# Editing a nanobody against UPF0235 protein EPN55_01985

The target is EPN55_01985, a UPF0235 family protein from Gammaproteobacteria.

Target sequence: MDACALSTDAWWRRDGADIVLQVLVQPRASRERFGEVVGDRIKVSLTAAPVEGAANEALRAFLAKQFGVPKSRVLLESGETGRRKRVRIEGPTKLPSALGAAG

The binder is a 121-residue nanobody, numbered sequentially rather than by an antibody scheme.

Starting design: EVQLVESGGGLVQPGRSLTLSCAASGFTVSKYSMTWYRQAPGKQRELVAFIVNRGAIAADSVKGRFTISRDNAKNSIYLQMNSLRPEDTALYYCAAQPIRRYRGGTSTEYWGQGTQVTVSS

Here is the predicted structure of the unmutated complex.
């Protein structure tokens, strides 16, 4: 029995030494930032054009900076061709304040 | 059976310090990813700090004030909380997850019942 009634709507979860994120990418923004949580995803604004390779690289760079890892430790596990993406951060060294964000 | 038991919570005035403890049984804390979470009523849970292998990290929101540590001899982890503020008021709980050898998949996360910290003048 789970004695702690934790929310299951989180856009992020711990997985061993990693953190796994559910994101909704918003390209063509005026600045890069974490946005609002919608359901089980957090919006991530990117300044990159909505071209699939450019948006993915911008997302990797943004998350790498936020979690203090090189881009090679930001792994796109699903959603390569859509706005909805699952991203793994291997061994983060920073924990951005957005990890307490509510939708 | 895996158990996590938190203690050390209480009512304190702003600016004071508390140390939370999480005693583990059924597994060895050094072989797990150990995490402190907190959750205030009506709010989403917040990742406060975690310790895995030899790395300890606190969230940016508490960095410089909170420190996670591990005592392998007592099979316990701790959260040292300094310069407490009213916004730190929450149920604090620890969690444990096996350290994975591969990327991908999901590990079971075990949680304790939590200890309440209330910061109020």
């Amino acid at each position: 029995m789970d004695a702690c009634a934790l929310s299951t709507d989180a856009w992020w979860r711990r997985d061993g030494a990693d953190i796994v994120l559910q994101v909704l990418v918003q390209p063509r923004a005026s600045r890069e930032r974490f946005g609002e949580v919608v359901g089980d995803r957090i919006k991530v604004s990117l300044t990159a054009a909505p071209v699939e390779g450019a948006a993915n690289e911008a997302l990797r760079a943004f998350l790498a900076k936020q979690f203090g890892v090189p881009k090679s430790r930001v792994l796109l596990e699903s959603g390569e061709t859509g706005r909805r993406k699952r991203v793994r951060i291997e061994g983060p060294t920073k924990l951005p304040s957005a990890l307490g964000a509510a939708g | 059976e895996v158990q996590l038991v938190e203690s050390g919570g209480g009512l304190v005035q702003p600016g004071r310090s508390l140390t939370l403890s999480c005693a583990a049984s059924g597994f060895t804390v050094s072989k797990y990813s150990m995490t402190w979470y907190r959750q205030a009523p009506g709010k989403q849970r917040e990742l406060v700090a975690f310790i895995v292998n030899r790395g300890a990290i606190a969230a940016d929101s508490v960095k410089g004030r909170f420190t996670i540590s591990r005592d392998n001899a007592k099979n316990s982890i701790y959260l040292q909380m300094n310069s407490l503020r009213p916004e730190d008021t929450a149920l604090y709980y620890c969690a444990a997850q096996p350290i994975r050898r591969y990327r991908g998949g999901t590990s079971t996360e075990y949680w304790g019942q939590g200890t309440q910290v209330t910061v109020s003048s």

The site has two main parts: a strand and turn at target W12 to A17, and a loop at target P92 to P96. Each round edits the template, meaning the best design so far. Every structure here, and every gain, loss or tie, is computed rather than measured.

## 1. A59W

The A59W mutant is predicted to be affinity-reducing. Binder A59, in CDR2, only grazes target L95. Tryptophan offers much more surface, but this variant has no reliable pose to explain the loss. The template keeps alanine.

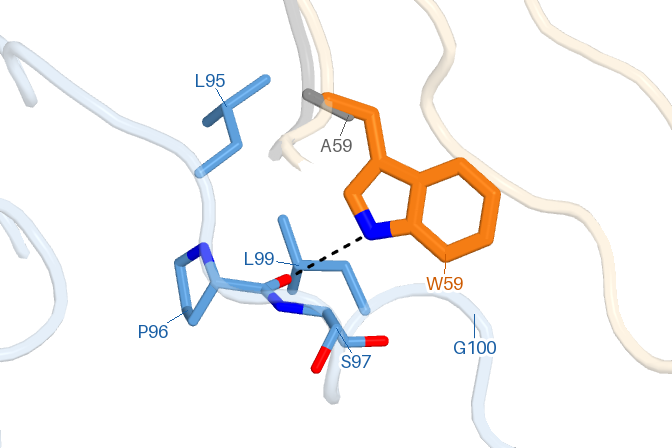
A59W near target L95, P96 and S97, with the old side chain gray, the new one orange and target residues blue. The close-ups each come from a single predicted structure, whose polar contacts are dashed; the text goes by what most predictions agree on, which may be fewer bonds.

## 2. R103N and G104E

Together, R103N and G104E appear to impair predicted binding severely. Both CDR3 positions lightly touch target R88, and binder G104 also brushes target E77. The variant cannot be placed confidently. Its glutamate might repel target E77, but neither edit can be blamed alone, and both are dropped.

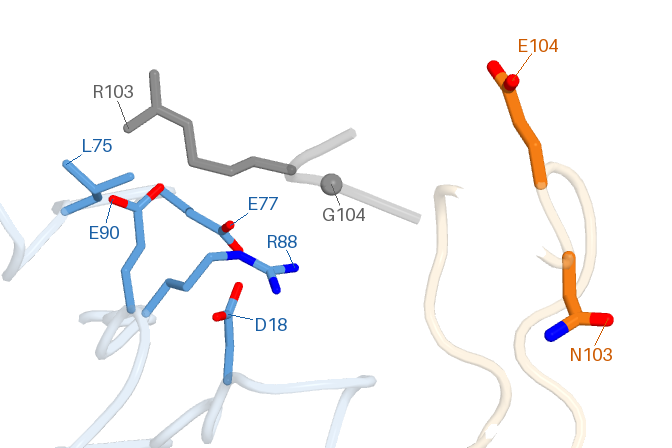
R103N and G104E, laid onto the earlier pose, near target E77 and R88.

## 3. I57R

Upon I57R, the complex is predicted to form less readily. Binder I57, in CDR2, lies against target T93, K94 and L95. Arginine yields no dependable pose; a long, positive side chain may suit this lysine-bearing loop poorly. Isoleucine stays.

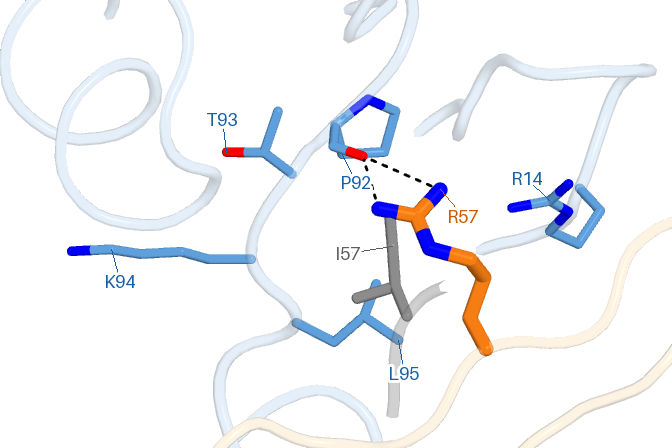
I57R beside target T93, K94 and L95.

## 4. F50W

In this model, F50W appears to leave the binder no better or worse at binding. Binder F50, in CDR2, rests against target R14, P92 and L95. Tryptophan keeps these contacts and also reaches target A17, D18 and I19. Touching more residues brings no clear benefit, so phenylalanine remains.

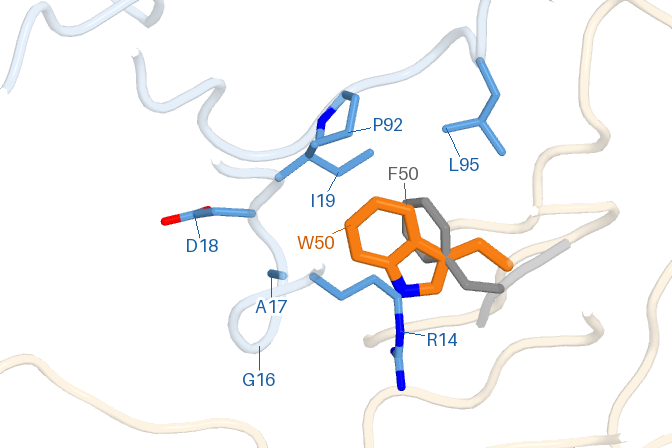
F50W among target R14, A17, D18, I19, P92 and L95.

## 5. S33T

In the S33T variant, the binder's predicted hold is weaker. Binder S33, in CDR1, hydrogen-bonds to target R14 and the backbone of G16, against which it also sits. Threonine retains a hydroxyl but gives no trustworthy pose, perhaps because its extra methyl crowds the turn. Serine stays.

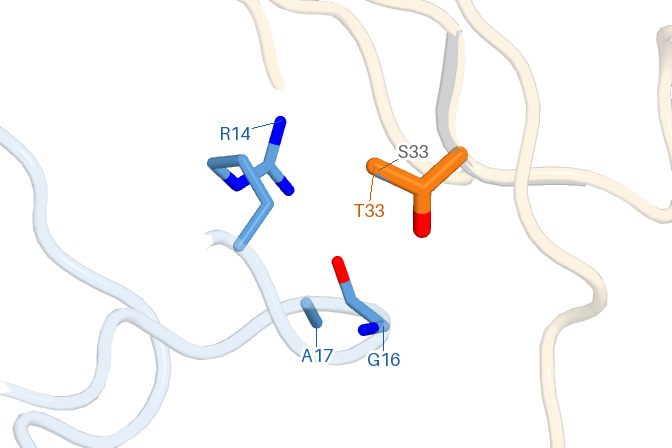
S33T, laid onto the earlier pose, near target R14, G16 and A17.

## 6. G105A

The modelled interface after G105A is plausibly as stable as before. Binder G105, in CDR3, skims target R13, whereas alanine skims target D15. One marginal contact replaces another, and the template is unchanged.

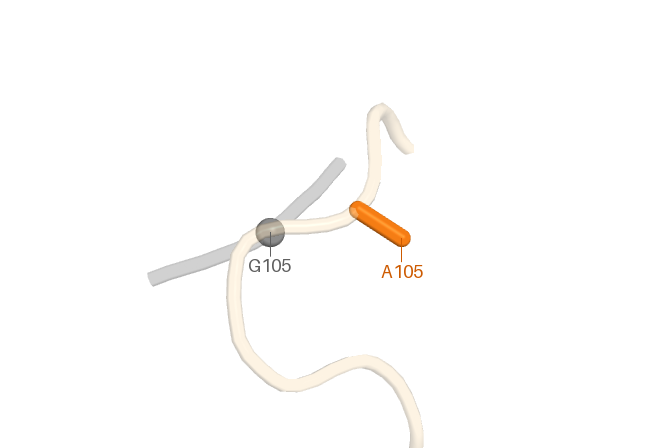
G105A, with no target residue close enough to draw.

## 7. G105V

The G105V mutant is predicted to be affinity-neutral. Valine likewise trades a faint contact with target R13 for one with D15. This position seems to tolerate a branched side chain without making use of it. Glycine stays.

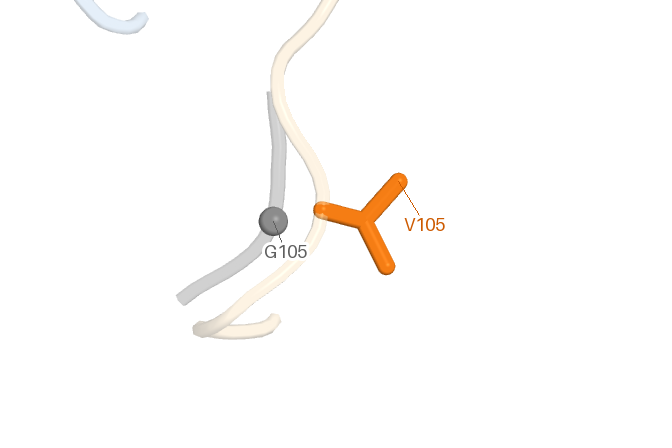
G105V, with no target residue within drawing distance.

## 8. R103Q

R103Q appears to have essentially no effect on predicted binding. Binder R103 only brushes target R88, and glutamine finds no lasting partner. The edit is not kept, but it suggests that losing the positive charge does not alone explain round 2.

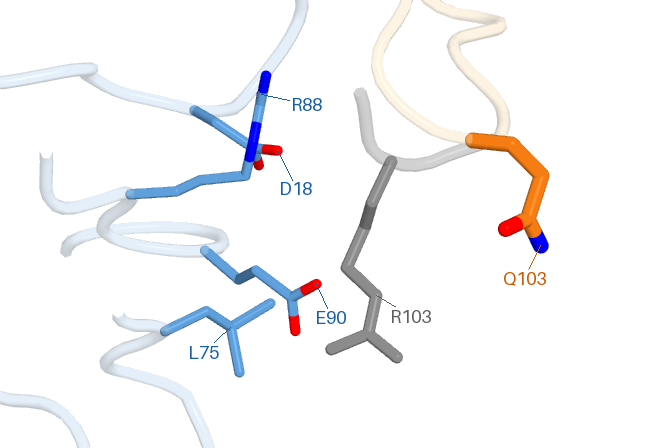
R103Q near target D18, L75, R88 and E90.

## 9. I57V

Upon I57V, the complex is predicted to form more readily. Valine, one carbon smaller, preserves the packing against target T93, K94 and L95, while binder framework R45 gains contact with target L6. The shorter side chain may let the binder settle more comfortably. I57V enters the template.

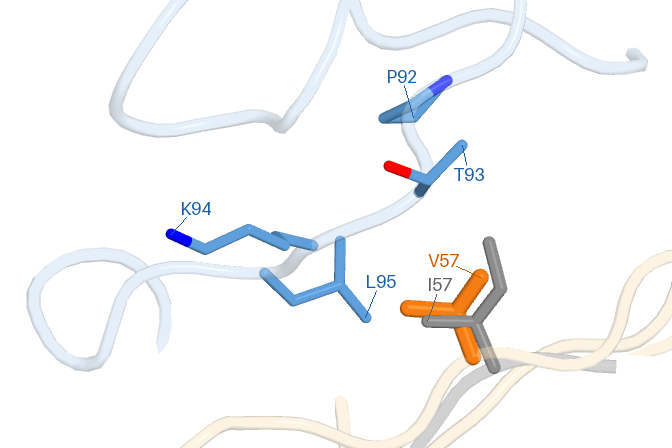
I57V beside target P92, T93, K94 and L95.

## 10. F50Y

In this model, F50Y appears to leave binding about where it was. Tyrosine keeps the ring's contacts with target R14, P92 and L95 and adds a hydrogen bond to the target A17 backbone. Binder L47 also meets target L95. The cost of stripping water from the hydroxyl may offset these gains. Phenylalanine stays.

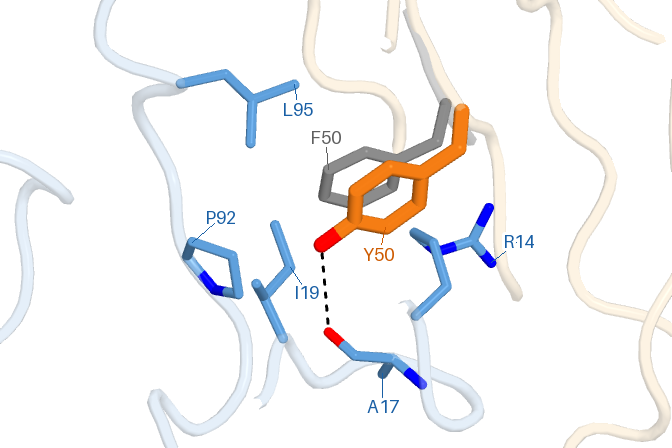
F50Y among target R14, A17, P92 and L95.

## 11. F50D

In the F50D variant, the binder's computed hold is weaker. Aspartate forms a salt bridge with target R14 and still meets L95, but loses P92. The pose shifts: binder Y37 and R45 reach target G100, while binder S33 loses its hydrogen bonds to target R14 and G16. A charge pair apparently cannot replace the ring, and the edit is dropped.

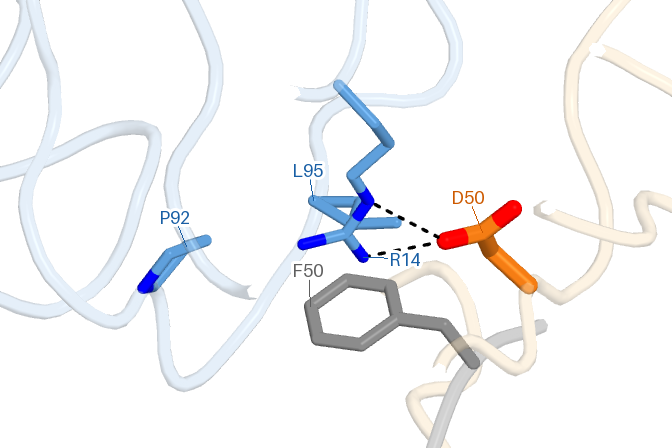
F50D near target R14, P92 and L95.

## 12. V57F

The modelled interface after V57F is plausibly much less stable. Valine fits against target T93, K94 and L95, whereas phenylalanine gives no reliable pose. With rounds 3 and 9, this suggests limited room beside the loop. Valine remains.

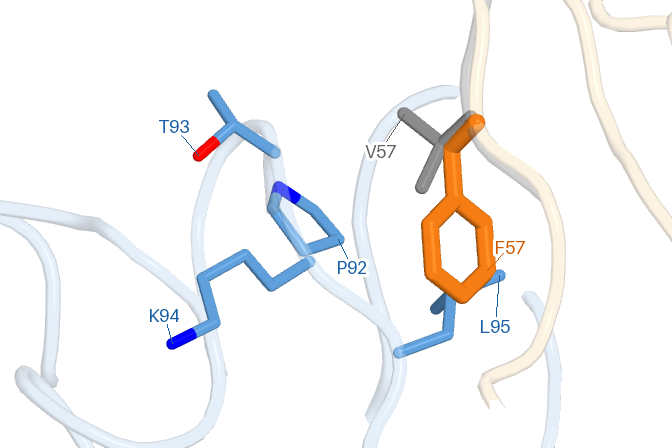
V57F, laid onto the earlier pose, beside target T93, K94 and L95.

## 13. S33R and S107F

The double mutant S33R and S107F is predicted to be strongly affinity-reducing. Binder S33 hydrogen-bonds to target R14 and G16, while binder S107, in CDR3, grazes target D15. The variant's placement is uncertain. Crowding at binder position 33 would agree with round 5, though either edit could be responsible. Both are discarded.

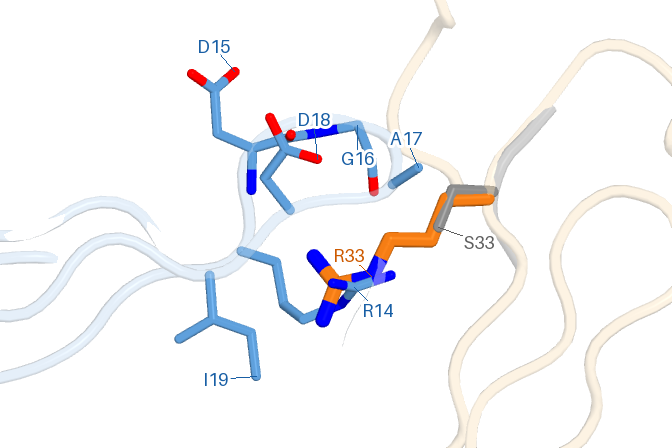
S33R, laid onto the earlier pose, near target R14, D15 and G16.

## 14. G55S and T106Y

Together, G55S and T106Y appear to improve predicted binding. In CDR2, binder G55 has no steady partner, and serine just reaches target P92. In CDR3, binder T106 only brushes target R13, whereas tyrosine lies across target R13, D15 and V20. The backbone of binder S107 also gains a hydrogen bond to target D15. A broad ring covering these strand residues seems the likelier contributor, but this round does not separate the edits. Both join the template.

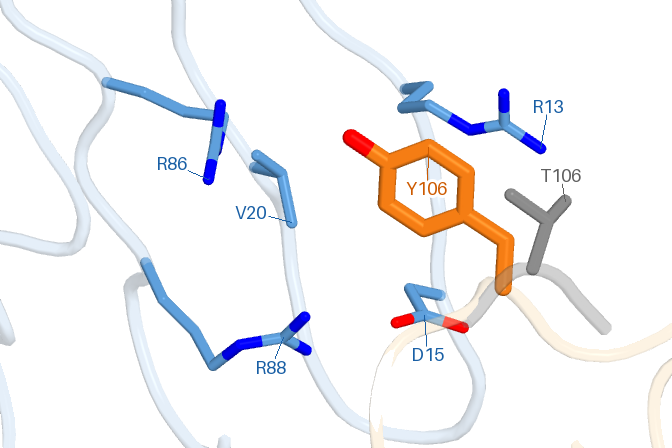
T106Y beside target R13, D15 and V20.

## 15. S55I and Y106E

Upon S55I and Y106E, the complex is predicted to form far less readily. Neither new residue keeps steady contact, so the touch on target P92 and the packing over target R13, D15 and V20 disappear, as does binder S107's hydrogen bond. Glutamate may be unwelcome near acidic target D15, although the edits' effects are entangled. Neither is kept.

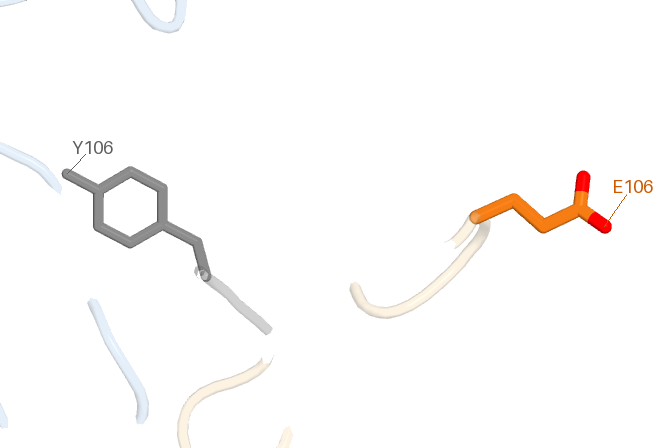
Y106E, with the old binder laid onto the new pose and no target residue near enough to draw.

## 16. A59W

In this model, A59W appears to leave the binder far better at binding. Where alanine grazes target L95, tryptophan packs against target L95, S97 and G100 and hydrogen-bonds to the backbone of P96 and S97. Binder S61 gains a hydrogen bond to target S97, while binder E46 loses contact with target G100. The large ring plausibly fills space where the target's loop meets a helix, and it joins the template.

The same edit loses in round 1. Only I57V, G55S and T106Y distinguish the two templates, so its benefit seems to depend on one or more of them; the contacts do not reveal which.

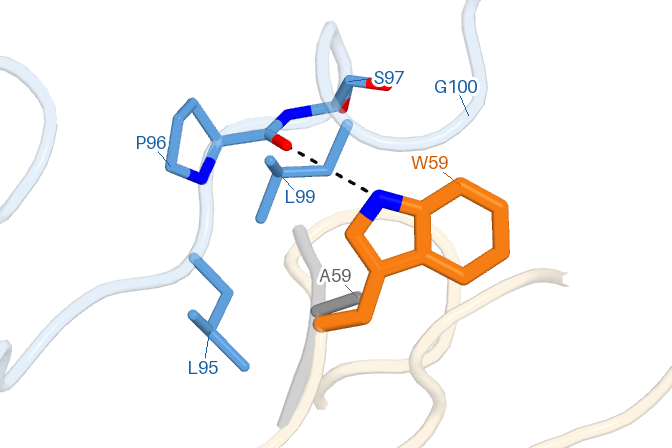
A59W beside target L95, P96, S97 and G100.

## 17. W59A and Y106E

In the variant with W59A and Y106E, the binder's predicted hold is much weaker. Alanine retains only a faint touch on target L95, binder S61 loses its bond to target S97, and glutamate lets go of target R13, D15 and V20. Both missing rings probably matter, and the template retains them.

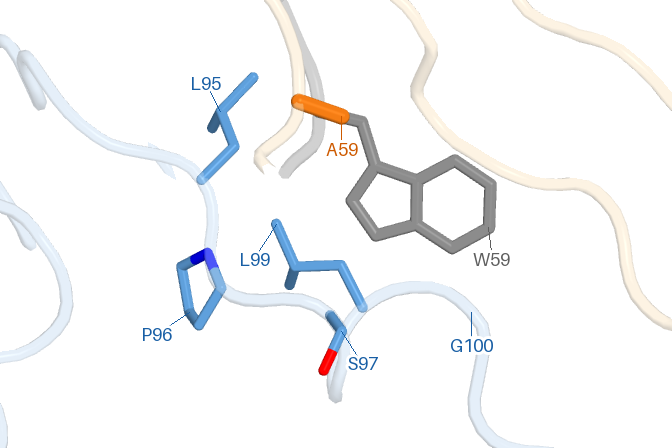
W59A beside target L95, P96, S97 and G100.

## 18. Y106P

The modelled interface after Y106P is plausibly much less stable. Proline loses tyrosine's packing against target R13, D15 and V20, and binder S61 loses its bond to target S97. Binder R100 and R103 gain salt bridges to target D15 and D18, respectively, without rescuing the design. This single edit supports tyrosine's importance, though proline may also distort CDR3. Tyrosine stays.

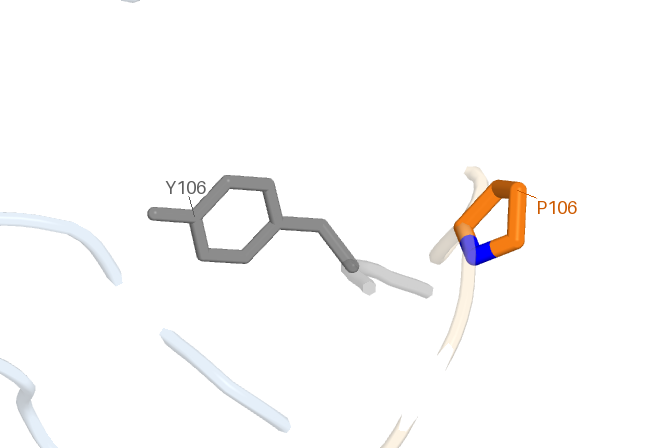
Y106P, with the old binder laid onto the new pose and no target residue near enough to draw.

## What this target wants from a binder

The best design comes from round 16. It carries G55S, I57V, A59W and T106Y, has a confidently modelled interface, and is predicted to bind far better than the start.

Final design: EVQLVESGGGLVQPGRSLTLSCAASGFTVSKYSMTWYRQAPGKQRELVAFIVNRSAVAWDSVKGRFTISRDNAKNSIYLQMNSLRPEDTALYYCAAQPIRRYRGGYSTEYWGQGTQVTVSS

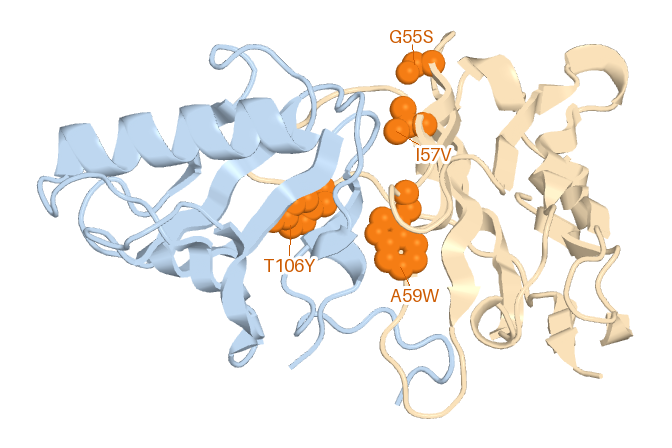
The final complex, with the target pale blue, the binder pale orange and side chains that differ from the start as orange spheres.

Along the target's strand and turn, the predictions favor a small serine at binder position 33, which joins binder T35 and Q97 in hydrogen bonding around target R14. They also favor an aromatic ring at binder position 50, where phenylalanine, tyrosine and tryptophan fare alike, and tyrosine at binder position 106 to cover target R13, D15 and V20.

Around target L95, whose backbone pairs with that of binder D60, they favor compact valine at binder position 57 and tryptophan at 59, the latter only in the template carrying the other retained edits. The separate value of binder S55 is untested.

The predictions argue against enlarging binder position 33, putting arginine or phenylalanine at 57, placing aspartate at 50, or removing the ring at 106. The single edits tried at binder positions 103 and 105 make little difference.